The target is a DUF2750 domain-containing protein from Aeromonadaceae: MTDHTELHIPEKFITEVKDSGVLWGLQVEDEWVVCDSSDDDAVDVMPLWSSERAAKLLCCDEWKDYEPAAIPLDEFYDEWVNELHADGVLIGVEWDETLSGAEVEVMDFARALSHFE

The starting binder is a nanobody (VHH): QVQLVETGGGLVQPGGSLRLSCTASGFTFKNFYMNWVRQAPGKGLEWLSLISSRGATISYADSVKGRFTISRDNAKNTLYLQMNSLQPDDTAVYFCARNGPLSSGPGVDGLYHWGQGTQVTVSS

In silico complex, binder last:
């Protein structure tokens, strides 16, 4: 069994997503939240969370108008992965209140989710 | 397998009205921007209108602004186009089309999921 934590994706994140079948992003006024990469401000990062609760923790202060929004995992594989990859958009994994954290390639992210039992 | 099915087209006299419907399946309808596009005989595609996933943002092409109204019912996975004051040059095949998951802009570029279309003919 290969340890997937070297991709900076917590095991708890993977377990929760596979159990619920849902990823969580943030929306404001019908727009999905996408941020600049901390490493390259020409690169976009889409932050995703393992639960509504985790995403909702960011919805305070200057982010109080943001709402958690669900993405079914099968729809993520079928629709999102290809578009994010084509646009060079990274995945922000389980970011905290600073709205920053680990940034991973979408193909690596999708692979980590599909290989974990 | 994304599916979009348009209905409600037909023959109508100038000045008349029609309401088009588009029933969606195979995806989380409430998470996607939706569009109406038409193609008149011998012409290219003309983007008409866009509605955001929950209706907060609505846009219209100048050619239909004031006469057409886009709406959606997310509980029924259905997109609508109310067309009033129809004229002969509104004759076209009308398509509903879905934006990609992160796409929110008007226009036909980047629309990869389309219905088969419904014919609208405005003639006396």
């Amino acid at each position: 069994m290969t340890d997937h934590t070297e991709l900076h994706i917590p095991e708890k994140f993977i377990t929760e997503v596979k159990d619920s079948g849902v990823l969580w992003g943030l929306q404001v006024e019908d727009e999905w939240v996408v941020c600049d990469s901390s490493d390259d401000d020409a690169v976009d990062v889409m932050p995703l969370w393992s639960s509504e609760r985790a995403a909702k923790l960011l919805c305070c202060d200057e982010w109080k108008d943001y709402e958690p929004a669900a993405i079914p995992l099968d729809e993520f594989y079928d629709e999102w992965v290809n578009e994010l990859h084509a646009d060079g958009v990274l995945i922000g994994v389980e970011w905290d209140e600073t709205l920053s954290g680990a940034e991973v390639e979408v193909m690596d992210f999708a692979r980590a989710l599909s290989h974990f039992e | 397998q994304v599916q979009l099915v348009e209905t409600g087209g037909g023959l109508v006299q100038p000045g008349g009205s029609l309401r088009l419907s588009c029933t969606a399946s195979g995806f989380t309808f409430k998470n996607f921007y939706m569009n109406w596009v038409r193609q008149a005989p011998g012409k290219g595609l003309e983007w008409l209108s866009l509605i955001s996933s929950r209706g907060a943002t609505i846009s219209y092409a100048d050619s239909v602004k004031g006469r057409f109204t886009i709406s959606r019912d997310n509980a029924k996975n259905t997109l609508y186009l109310q067309m009033n004051s129809l004229q002969p040059d509104d004759t076209a095949v009308y398509f509903c089309a879905r934006n990609g998951p992160l796409s929110s802009g008007p226009g036909v570029d980047g629309l990869y999921h389309w219905g088969q279309g419904t014919q609208v003919t405005v003639s006396s």

Numbering runs sequentially along each chain and follows no antibody scheme. Every structure and outcome here comes from computational prediction rather than measurement.

The site combines acidic residues with a hydrophobic patch. Binder Y33 and the CDR2 residues S52, R54, G55 and A56 gather around D30 in a target loop. On the target's helical stretch, E75 meets T28 and F32 of CDR1, while E79 forms a salt bridge with R98 of CDR3. Further along CDR3, P101 rests against target W80 and E83, and L102 sits among target W32, V34, M46, W80 and L84.

Each mutation is made on the working design, meaning the best one so far, and compared with it.

## Design 1: Y33->R

Under Y33->R, predicted affinity for the target goes down. The CDR1 tyrosine lies against target D30 and hydrogen bonds to its backbone and to E31. Arginine looks like a natural partner for this acidic loop, but it cannot be placed reliably. Positive charge alone probably does not replace the fit of the ring and its hydroxyl, and Y33 stays.

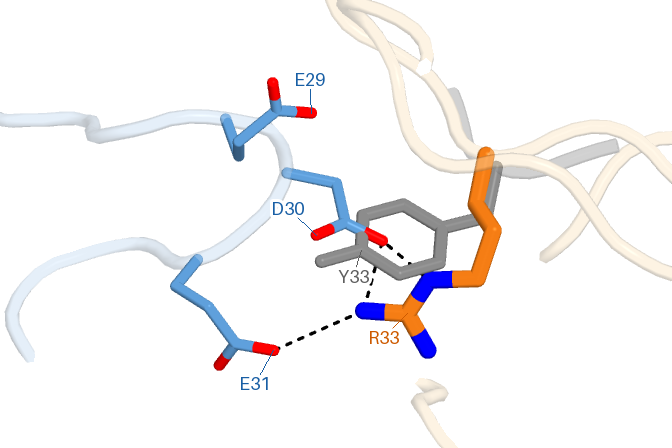
Y33->R beside target E29, D30 and E31, with the old side chain in gray, the new one in orange and target residues in blue. Here and below, any dashes link polar atoms that lie close in one sampled model; some don't hold up in repeat predictions, and the text doesn't count them.

## Design 2: P101->R

The P101->R mutant is classed, by prediction, as strongly affinity-reducing. The CDR3 proline contacts target W80 and E83 and makes a backbone hydrogen bond to target W32. The arginine model is too uncertain to read contacts from, but a long, charged side chain may be hard to fit at the edge of the hydrophobic patch. The mutation is dropped.

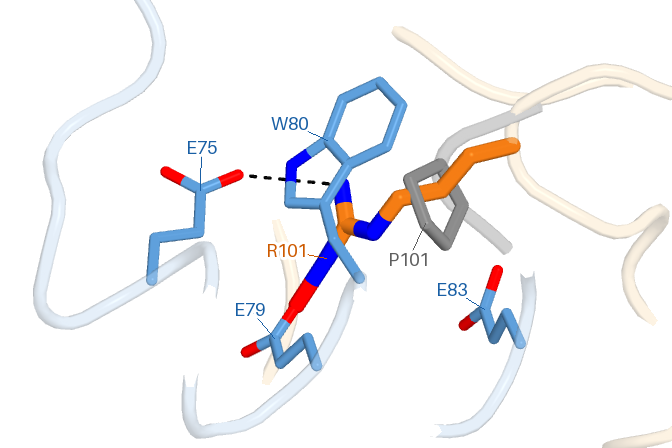
P101->R with target E75, E79, W80 and E83.

## Design 3: R54->V

Given R54->V, the variant is expected to roughly equal the working design in binding the target. Valine gives up this CDR2 arginine's salt bridge with target D30 and its hydrogen bond to Q27, but keeps the backbone hydrogen bond and packing with D30. That suggests the charged tip adds little net benefit, perhaps because water competes for it. The working design keeps R54.

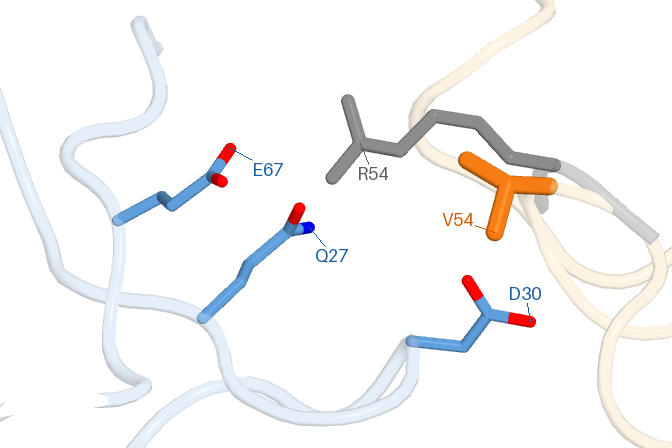
R54->V with target Q27, D30 and E67.

## Design 4: T28->N

In simulations of the complex, the T28->N variant is predicted to bind far less favorably than the working design. The CDR1 threonine hydrogen bonds to target E75 through both backbone and side chain. Asparagine is also polar, yet no dependable arrangement emerges for it. Its amide reaches further than the hydroxyl and may not reproduce that paired grip, so T28 remains.

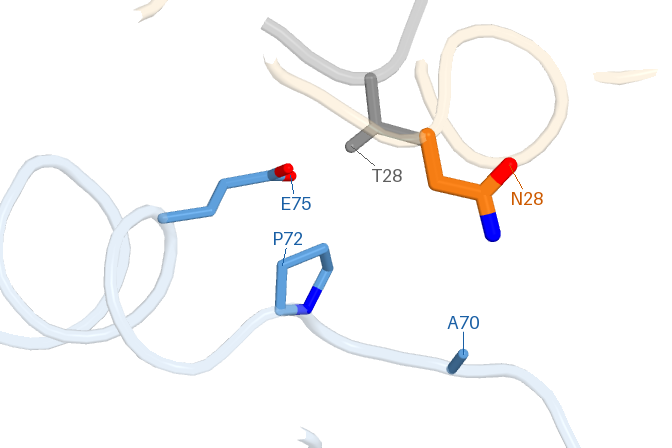
T28->N with target A70, P72 and E75.

## Design 5: P101->V

P101->V in the binder is predicted to strengthen binding. Valine keeps the contacts with target W80 and E83 and adds E79, while the backbone hydrogen bond switches from target W32 to E83. Elsewhere, binder Y112 settles against E83 and binder R54 gains a salt bridge with target E67.

A plausible reading is that valine stays compact and nonpolar while supplying the backbone NH that proline lacks. V101 joins the working design.

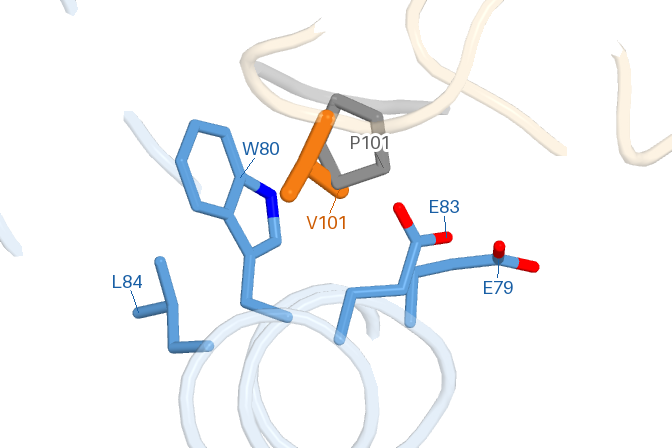
P101->V with target E79, W80, E83 and L84.

## Design 6: Y112->R

The computed consequence of Y112->R is weakened binding. This CDR3 position trades ring packing on target E83 for a salt bridge with D87. CDR1 shifts too: T28 moves its hydrogen bonds from target E75 to E79, and N31 bonds to E75 while losing contact with target W32. The new charge pair apparently does not pay for that rearrangement, and Y112 is kept.

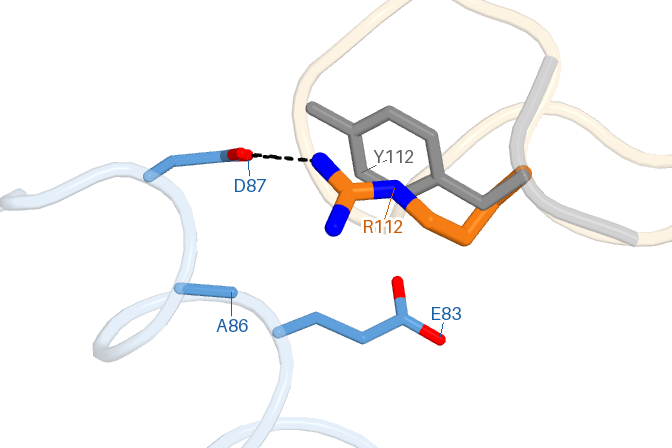
Y112->R with target E83, A86 and D87, the old binder laid onto the new pose.

## Design 7: F32->Y

Under F32->Y, modelled affinity goes up. The CDR1 ring still lies against target E75, and its new hydroxyl hydrogen bonds to E75 and W80. The gain likely comes from reaching nearby polar partners without giving up existing packing. Y32 is carried forward alongside V101.

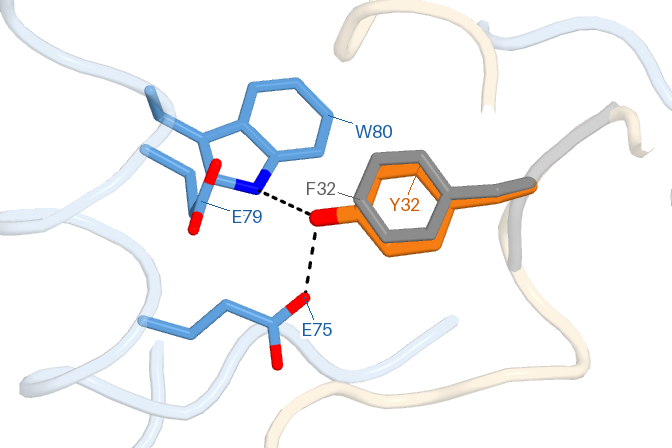
F32->Y with target E75, E79 and W80.

## Design 8: V101->N

Prediction classes the V101->N mutant as sharply affinity-reducing. Valine fits against target E79, W80 and E83, whereas asparagine has no trustworthy placement. Asparagine also has a backbone NH, so simply removing proline is not enough. Together with the arginine result, this suggests that position 101 needs a compact, nonpolar side chain. V101 stays.

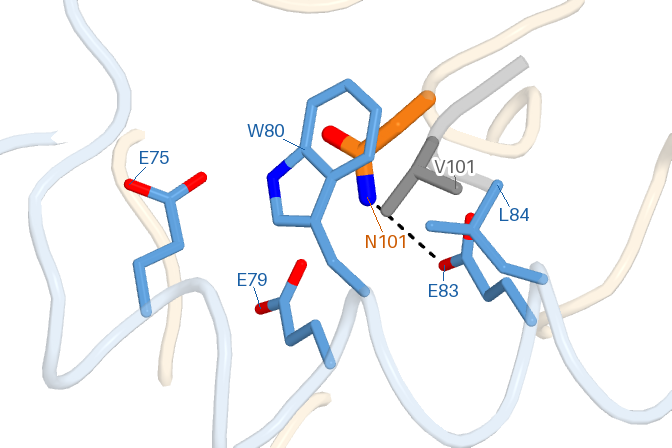
V101->N with target E75, E79, W80, E83 and L84.

## Design 9: L102->F

Given L102->F, the variant is expected to fall far short of the working design in binding. At this stage the CDR3 leucine touches target W32, V34, W80 and L84. Phenylalanine keeps all of these and reaches M46 and V89 as well, so the contacts do not explain the loss. The larger, rigid ring may suit the shape of the patch less well. L102 is retained.

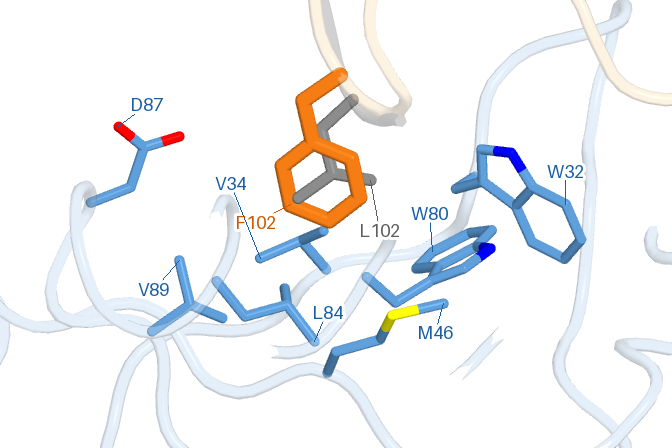
L102->F with target W32, V34, M46, W80, L84, D87 and V89.

## Design 10: S53->F

In the simulated complex, the S53->F variant is predicted to bind more favorably than the working design. The CDR2 serine only grazes target D30, while phenylalanine spreads across Q27, D30, E31 and W32. Nearby, binder N31 gains a hydrogen bond to target Q27, binder Y33 regains its bond to the D30 backbone, and binder A56 again packs against D30. The ring seems to fill unused space and steady its neighbours. F53 enters the working design.

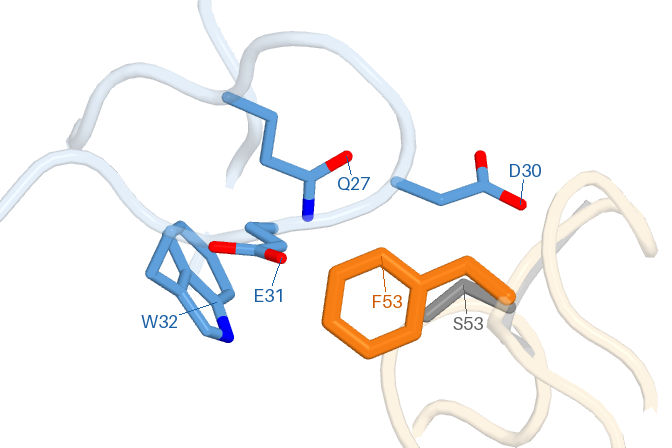
S53->F with target Q27, D30, E31 and W32.

## Design 11: A56->K

A56->K in the binder is predicted to weaken binding severely. The CDR2 alanine sits against target D30 and hydrogen bonds to it through the backbone. Lysine offers a complementary charge, but its position is left unresolved. The turn that cradles D30 may have little tolerance for a long side chain here, and A56 is kept.

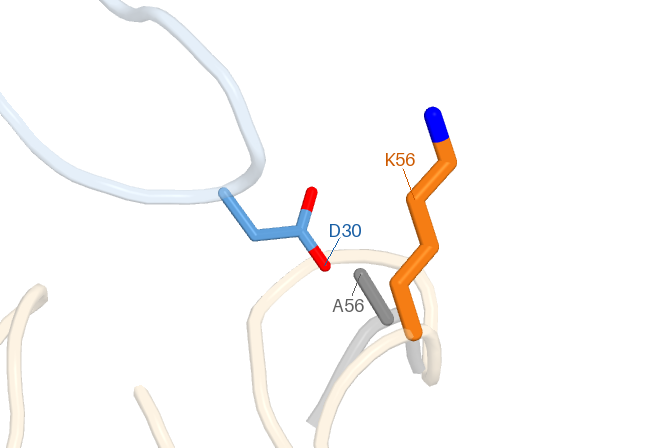
A56->K with target D30, the variant laid onto the earlier design's pose.

## Design 12: S104->T

The predicted consequence of S104->T is strengthened binding. The CDR3 serine has no lasting contact with the target, whereas threonine leans on target E31. Its extra methyl group plausibly adds packing while the hydroxyl remains suited to polar surroundings. Binder H113 loses a hydrogen bond to target E79, but the balance is favorable and T104 is carried forward.

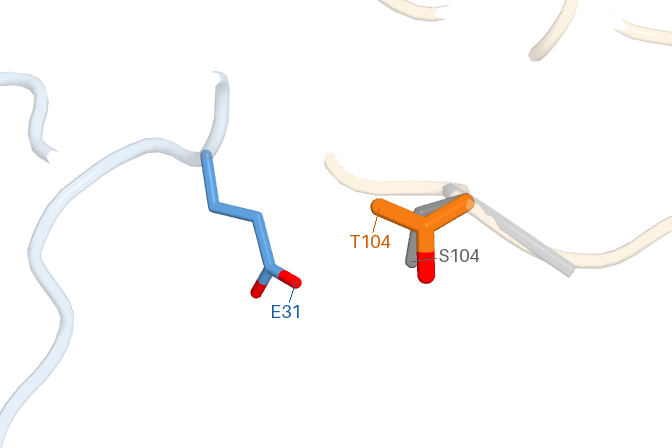
S104->T with target E31.

## Design 13: S52->H

Under S52->H, computed affinity drops steeply. The small CDR2 serine tucks against target D30 and hydrogen bonds to it. Histidine yields no reliable geometry to inspect, but its ring would probably crowd the close approach of D30 to the CDR2 backbone. S52 remains.

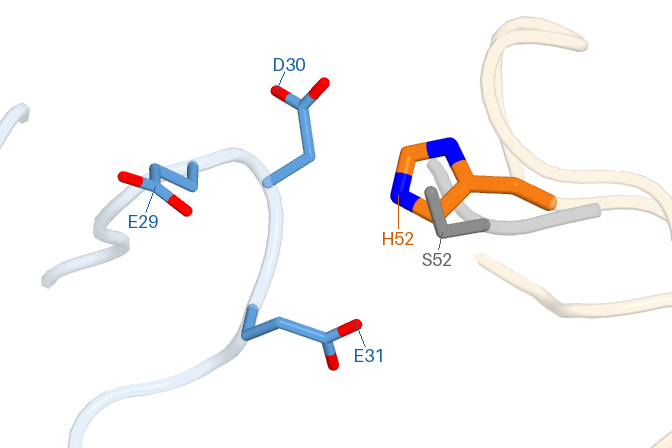
S52->H with target E29, D30 and E31.

## Design 14: P106->A

The P106->A mutant is predicted to be roughly affinity-neutral. Neither residue makes a persistent target contact from this part of CDR3, and the loop does not appear to depend on proline's rigidity here. The working design keeps P106.

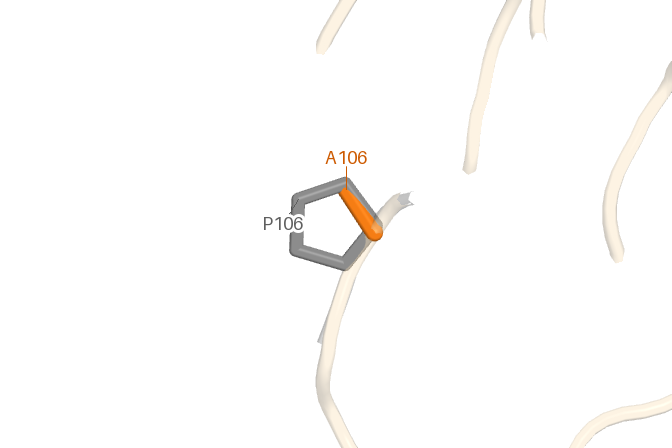
P106->A, with no target residue close enough to be drawn.

## Design 15: F53->Y

Given F53->Y, the variant is expected to bind far less well than the working design. Tyrosine still covers target D30, E31 and W32 and adds a backbone hydrogen bond to D30, but it loses Q27. The binder also loses the R54 hydrogen bond to Q27, the Y33 bond to the D30 backbone and the S52 packing on D30. In return, binder Y32 bonds to target W80 (a contact that had lapsed), Y33 bonds to target E31, and R54 pairs with target E67.

These mixed changes do not clearly account for so large a drop, though making room for the hydroxyl may unsettle CDR2. F53 stays.

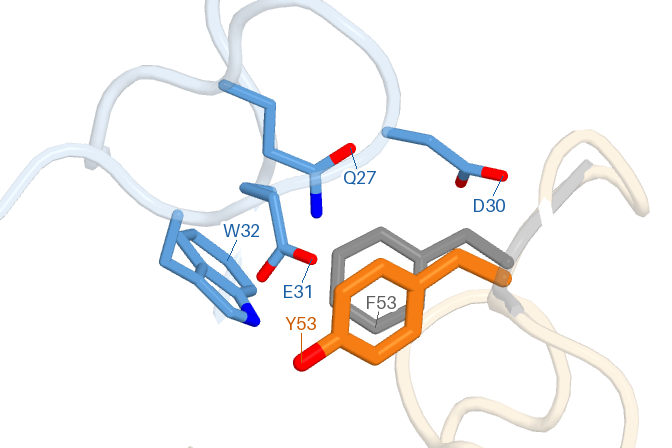
F53->Y with target Q27, D30, E31 and W32.

## Design 16: R98->L

In simulations, the R98->L variant is computed to bind much less favorably than the working design. Arginine at the base of CDR3 forms a salt bridge with target E79, which leucine cannot make. The variant's placement is uncertain, but the loss of that charge partner is a likely cause. R98 is retained.

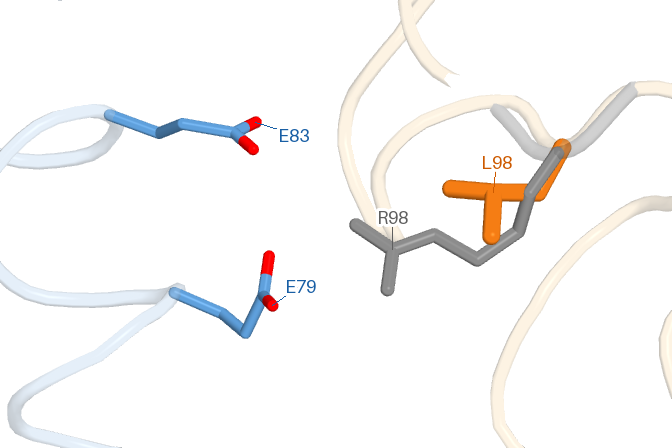
R98->L with target E79 and E83, the variant laid onto the earlier design's pose.

## What the predictions favor

The best design overall is F32->Y + S53->F + P101->V + S104->T. It is predicted to bind far better than the starting nanobody, and its interface is modelled with confidence.

Its sequence is: QVQLVETGGGLVQPGGSLRLSCTASGFTFKNYYMNWVRQAPGKGLEWLSLISFRGATISYADSVKGRFTISRDNAKNTLYLQMNSLQPDDTAVYFCARNGVLSTGPGVDGLYHWGQGTQVTVSS

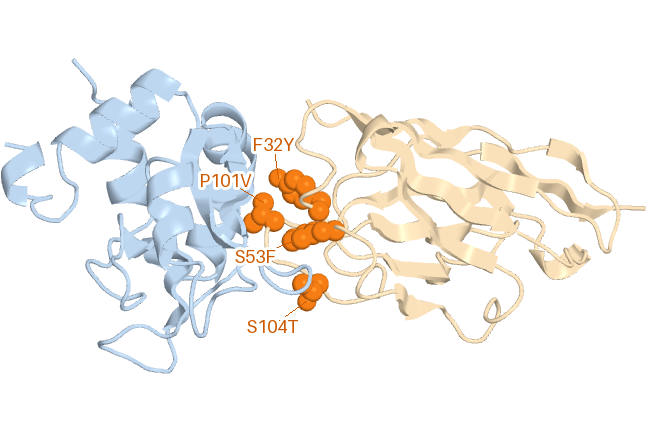
The whole final complex, with the target in pale blue, the binder in pale orange and the side chains that differ from the start as orange spheres.

At the hydrophobic patch around target W32 and W80, the predictions favor aliphatic side chains of modest size: valine at binder position 101 and leucine at 102. Along the acidic helix they favor well-placed polar groups, with binder T28 and Y32 bonding to E75 and R98 pairing with E79. Tyrosine is preferred over arginine at binder position 112.

Around target D30, they favor small residues at binder positions 52 and 56, tyrosine at 33 and phenylalanine at 53, with threonine at 104 reaching target E31. Binder positions 54 and 106 each tolerate the substitution tried.

The main thing to avoid is adding positive charge just because the target is acidic, since doing so lowers predicted binding at 33, 56, 101 and 112. The predictions also disfavor a bulky ring at 52 or 102, asparagine at 28 or 101, and a hydroxyl on the ring at 53.